Student: The target is a bacterial VOC domain-containing protein, or possibly one domain of it: MSELEHVNVTVPDPKATAGMLIDLFGWHIRWEGPSMEGQGYTVHVGSEKSYVALYTGPGPQTVPKKDASYVTRGGLNHLGVVVDDLDAVETKVKSLGFEPTSHADYEPGRRFYFTDADGVEIEVISYDKV

The starting binder is a nanobody: QVQLVESGGGLVQPGGSLRLSCAASGSIDLILGMGWYRQAPGEQRESVASMRVYAGPKYADSVKGRFTISRDNAKNTVALQMNSLKPEDTAVYYCHAYLYVDGKAKDYWGQGTQVTVSS

In silico complex, binder last:
Amino acid sequence: MSELEHVNVTVPDPKATAGMLIDLFGWHIRWEGPSMEGQGYTVHVGSEKSYVALYTGPGPQTVPKKDASYVTRGGLNHLGVVVDDLDAVETKVKSLGFEPTSHADYEPGRRFYFTDADGVEIEVISYDKV
Amino acid sequence: QVQLVESGGGLVQPGGSLRLSCAASGSIDLILGMGWYRQAPGEQRESVASMRVYAGPKYADSVKGRFTISRDNAKNTVALQMNSLKPEDTAVYYCHAYLYVDGKAKDYWGQGTQVTVSS
């Protein structure tokens, strides 16, 4: 059986983004350090079974146009995170100054999206009564 | 062991200024945020200003425009510049830090520093 174990996301400050994910989701740092290939810095933050590899990239970063990933082949649009208490997470997201959007409430659950200061889009999901 | 040490409190006339500083030390894996709370006699402790590393600063309505929170990039320190002080600002000011230590994020508090604004 195969499982999605991690995704890799380029961010300007892996430790800062890891801190946000710890704050919002109760995750922990699984590993951090210089890239094994010798360029850049990486933080692995997640749960017991899966994580996000936050990476500086091997060199200077670029800032894409808003929503460019949605029209780019091979683009990754958002990370999806399942939580137990959607309203509690939404309150935290607002308290950080981010804007929850695109709320949906349908079987089997509810969700919203937000985008952090670095343009990382996150979908937060709670499944009813599972 | 984590320690938060405040400094910069004191007695000042209305309209005056003070700068509070707080240094965090010990085995800290990440600083998630730092800030300031205050408590006047007979009142509940209230948030004054806070700053998460991954978000912008936040201020209580009563201090907006008068107080400025800042971090020292080189150190684990946070400062609160308090201008146009009023008698209502008289309180014990506590440093607060939200820190990731040994795999867990927790709140930590300083011992407090007295600020007295007296006419």

Where do they meet?

Tutor: The site spans a helical stretch of the target from K15 to D23, strand residues H28 and I29, and a second helical patch around S95 and L96. The nanobody's CDR1 lies by K15, G19 and I29, CDR2 bridges the helical patches, and CDR3 runs from I22 and D23 to the strand. Numbering is sequential along each chain, with no antibody scheme. All structures and binding effects here are computed, not measured.

Student: What does V53L+Y54F do? In CDR2, V53 rests on target A16, while Y54 lies against A16, G19, M20, D23 and L96 and hydrogen-bonds to D23.

Tutor: The pair is predicted to be very harmful, and no reliable binding pose remains. Phenylalanine lacks tyrosine's hydroxyl, so losing the D23 bond is a plausible cause, but the larger leucine could also crowd A16. The starting design remains the template, our best so far.

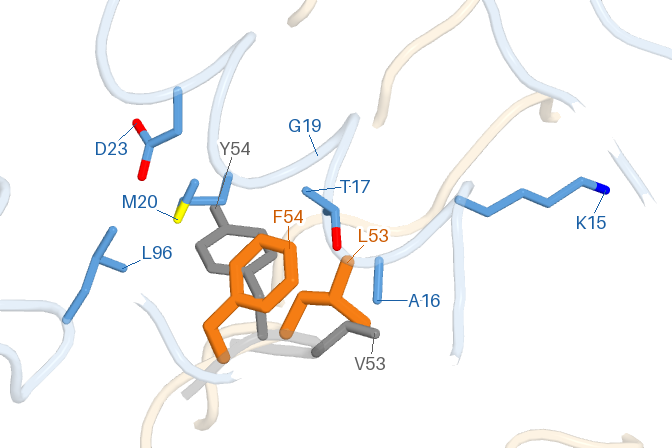
V53L+Y54F near target A16, G19, M20, D23 and L96, with old side chains gray, new ones orange and target residues blue. Dashes in these pictures mark polar contacts in a single prediction; the text counts only contacts that most of the models share.

Student: And G103M, in CDR3, where the glycine only grazes target H28?

Tutor: It is predicted to be harmless, with no clear gain. Methionine does settle against H28, but that extra contact apparently adds little by itself. The template is unchanged.

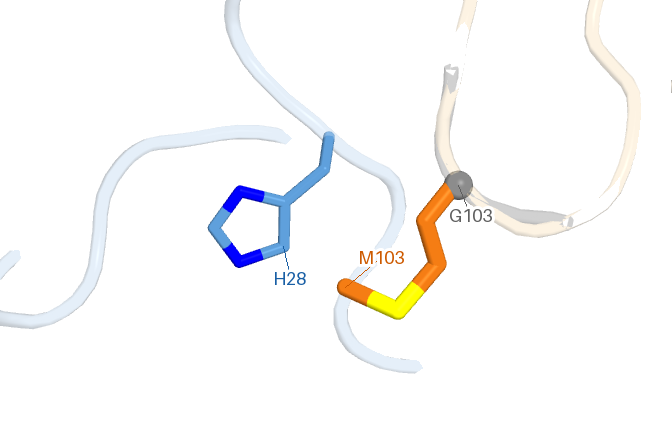
G103M beside target H28.

Student: What about G56R? This CDR2 glycine has no lasting contact with the target.

Tutor: The mutation is computed to be unfavorable and is dropped. Arginine finds no steady partner either, so the contacts don't explain the loss.

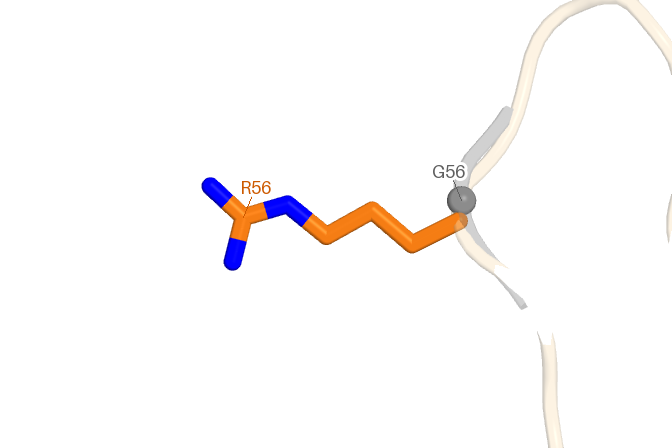
G56R, with no target residue near enough to draw.

Student: The next step is R52D+Y100F. Binder R52 forms a salt bridge with target D23. Binder Y100 sits against I22, H28 and I29, hydrogen-bonding to the I29 backbone.

Tutor: By the model, this variant is far less likely to bind, and it cannot be placed with confidence. Aspartate would put a negative charge near D23, and phenylalanine has no hydroxyl to offer I29. Either could be responsible, and neither is kept.

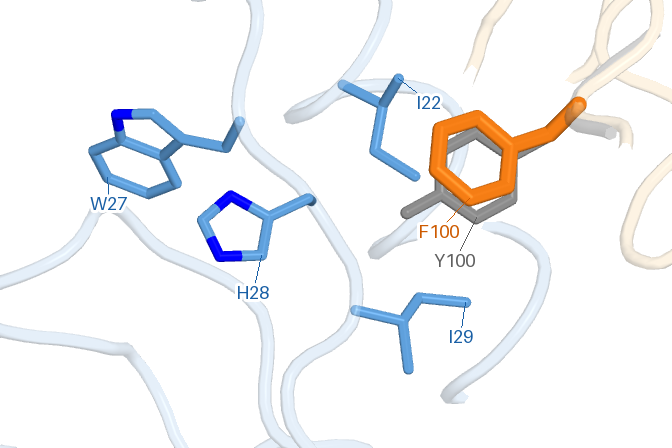
Y100F laid onto the earlier design's pose, near target I22, W27, H28 and I29.

Student: What if Y100W alone replaces that tyrosine against the target's strand?

Tutor: That is computed to be strongly unfavorable, leaving no dependable pose. Tryptophan is aromatic and can donate a hydrogen bond, but its bulk and donor geometry probably fit this spot poorly. Y100 stays.

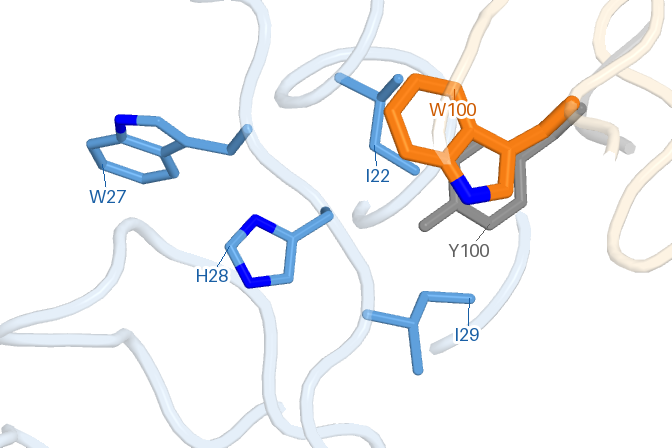
Y100W beside target I22, W27, H28 and I29.

Student: How does V53T+G103M fare? The valine leans on target A16, and the glycine brushes H28.

Tutor: The pair is predicted to be helpful and becomes the template. T53 only skims A16, while M103 rests on H28. Since G103M alone made little difference, the gain seems to come from threonine or the combination. Threonine keeps valine's branched shape but swaps a methyl for a hydroxyl, which may suit a partly exposed position.

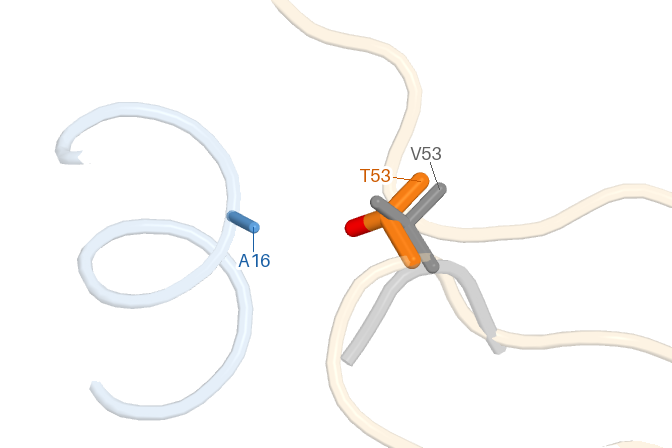
V53T next to target A16.

Student: Then comes R52Y, at the arginine that pairs with target D23.

Tutor: The model makes this design more likely to bind, so Y52 joins the template. The tyrosine touches D23 and L96 only lightly. The salt bridge from this position therefore looks dispensable. A ring with a polar tip may suit the border between an acid and a leucine, though such faint contacts hardly explain the gain.

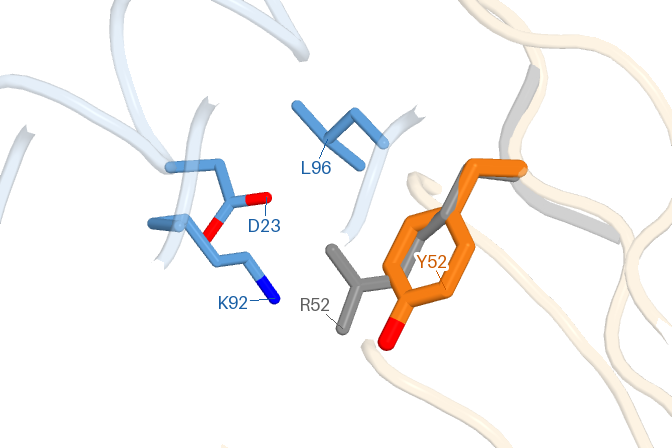
R52Y among target D23, K92 and L96.

Student: What of L30V+Y54N? In CDR1, L30 now rests on target K15, while Y54 still spans the helical patches and bonds to D23.

Tutor: Together they are predicted to be very harmful, with no convincing pose, and both are discarded. Both side chains shrink. Asparagine can hydrogen-bond but probably cannot match tyrosine's reach or broad surface, and valine may fall short of K15. Their effects can't be separated.

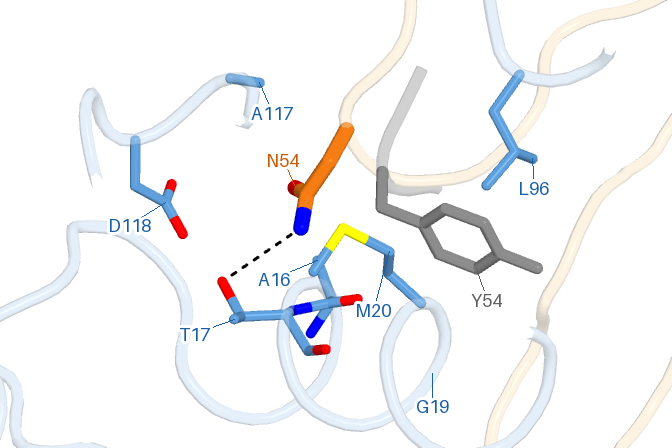
Y54N near target A16, G19, M20 and L96.

Student: And G56R+Y98R? G56 still has no steady target contact, and Y98 in CDR3 lies against target D23.

Tutor: This step is computed to be favorable, and both mutations enter the template. R98 keeps the contact with D23 and adds a salt bridge, although it comes close to the target's positive K92. R56 still has no steady partner. Because G56R alone was unfavorable on an earlier template, the new charge pair is the likelier cause, but Y98R is not tested alone.

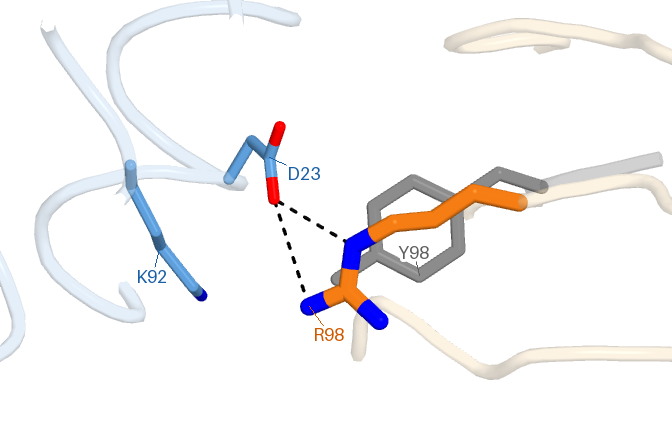
Y98R with target D23 and K92.

Student: What happens with A55G+R98P? Binder A55 touches target L96, and R98 makes that salt bridge to D23.

Tutor: Binding becomes much less likely by the model, which finds no trustworthy pose. Glycine removes the methyl that meets L96, while proline removes the charge and may distort the backbone of CDR3. Any of these could contribute. The template stands.

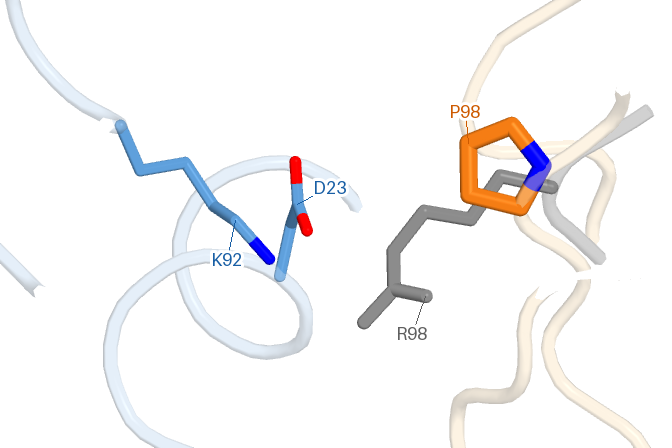
R98P near target D23 and K92.

Student: How about L30I, at the leucine lying on target K15?

Tutor: It is predicted to be harmful, so L30 stays. Isoleucine loses the K15 contact and only brushes I29. The two side chains are the same size, so shape is the likely issue: branching nearer the backbone may keep isoleucine from lying along the lysine's hydrocarbon stem.

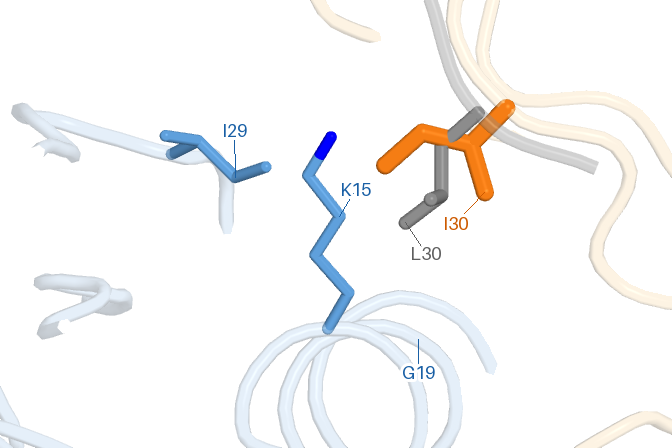
L30I among target K15, G19 and I29.

Student: Next is Y54S+Y100K. One tyrosine covers the target's helical patches and bonds to D23, and the other covers I22 and the strand and bonds to I29.

Tutor: The computed effect is strongly unfavorable, no reliable pose emerges, and neither mutation is kept. Serine is probably too short to fill in for Y54, and flexible lysine offers the strand no flat ring. The blame can't be divided between them.

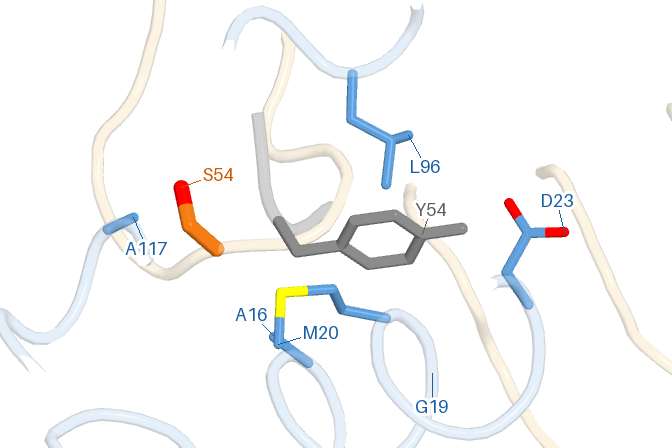
Y54S near target A16, G19, M20, D23 and L96.

Student: What about Y54I+R98K? Both old residues engage target D23, and Y54 also meets A16, G19, M20 and L96.

Tutor: This pair is predicted to be very harmful and is set aside. K98 keeps the salt bridge, and binder L32 gains contact with D23. I54 lies against target A16, T17, M20, F98 and A117, but loses G19, L96 and D23, hydrogen bond included. That suggests new hydrophobic contacts cannot replace what tyrosine does, though the lysine may share the blame.

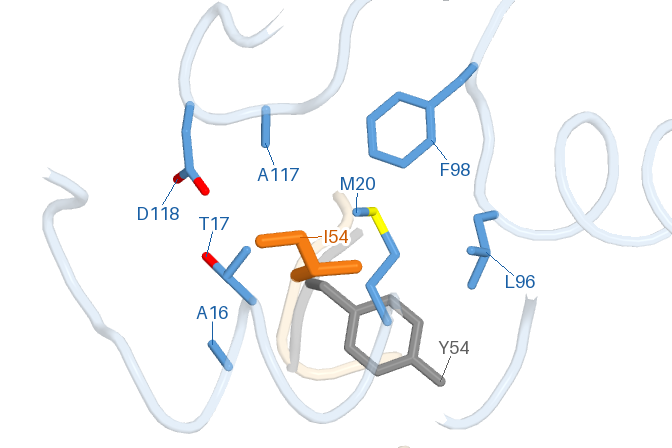
Y54I among target A16, T17, M20, L96, F98 and A117.

Student: And Y100R, replacing the ring against target I22, H28 and I29?

Tutor: The variant is far less likely to bind, by the model, and has no credible pose. Arginine has length and hydrogen-bond donors, but its charge and flexibility probably suit the two isoleucines poorly. Taken with Y100W, this points to a specific fit for tyrosine, which stays.

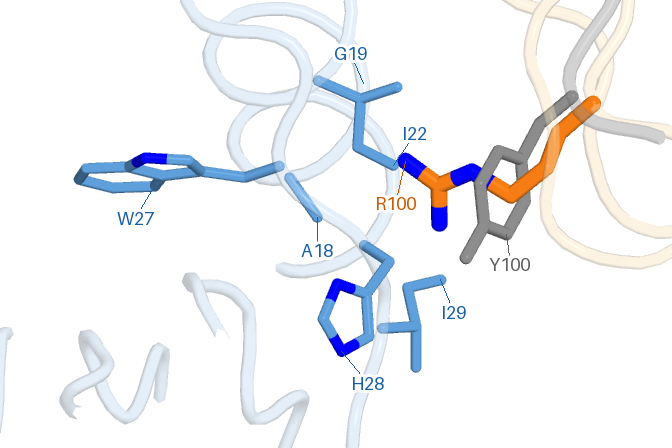
Y100R laid onto the earlier design's pose, near target G19, I22, W27, H28 and I29.

Student: What does T53V+A105V do? T53 skims target A16, and A105 in CDR3 just reaches I22.

Tutor: It is computed to be highly unfavorable, so the template holds. V53 rests on A16 again, V105 still only grazes I22, and binder L30 gains contact with I29. These contacts don't explain the loss. A preference for threonine at 53 would agree with the earlier V53T step, but A105V may carry its own cost.

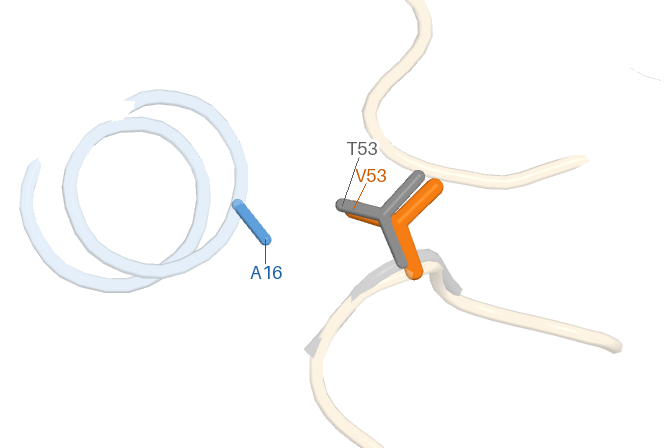
T53V beside target A16.

Student: Which design comes out best overall?

Tutor: The one carrying R52Y+V53T+G56R+Y98R+G103M. By the model it is far more likely to bind than the starting nanobody, and its interface is predicted with confidence. Its sequence is: QVQLVESGGGLVQPGGSLRLSCAASGSIDLILGMGWYRQAPGEQRESVASMYTYARPKYADSVKGRFTISRDNAKNTVALQMNSLKPEDTAVYYCHARLYVDMKAKDYWGQGTQVTVSS

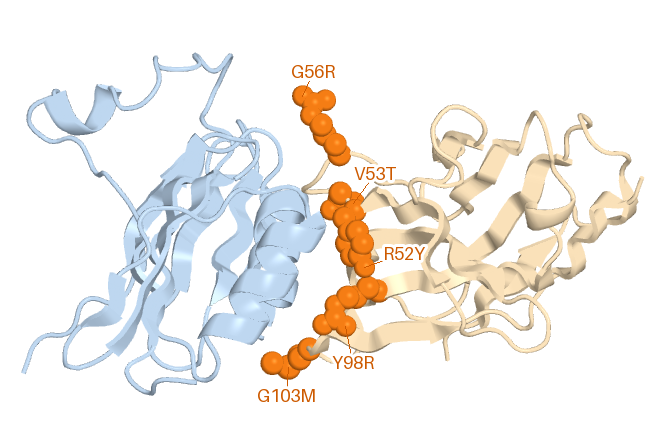
The whole final complex, with the target pale blue, the binder pale orange and side chains that differ from the start as orange spheres.

Student: So what does this target want from a binder?

Tutor: The predictions favor two tyrosines that each combine broad packing with a hydrogen bond. Binder Y54 covers target A16, G19, M20 and L96 and bonds to D23. Binder Y100 covers I22, H28 and I29 and bonds to the I29 backbone. Every variant replacing either is predicted to be very harmful, though only Y100 is changed on its own.

Around them, the predictions favor leucine at binder position 30 against K15, tyrosine at 52 resting on L96 in the final complex, and probably arginine at 98 to pair with D23 and a small polar threonine at 53. Binder L32 on G19, A55 on L96, M103 on H28 and K58 bonding to the S95 backbone complete the interface, with less evidence about what each position needs.

They argue against swapping either central tyrosine, even for another aromatic, and against isoleucine at 30. From paired mutations only, they also caution against an acid at 52 and proline at 98. Added contact alone is a poor guide here, since shape and well-placed polar groups appear to matter more.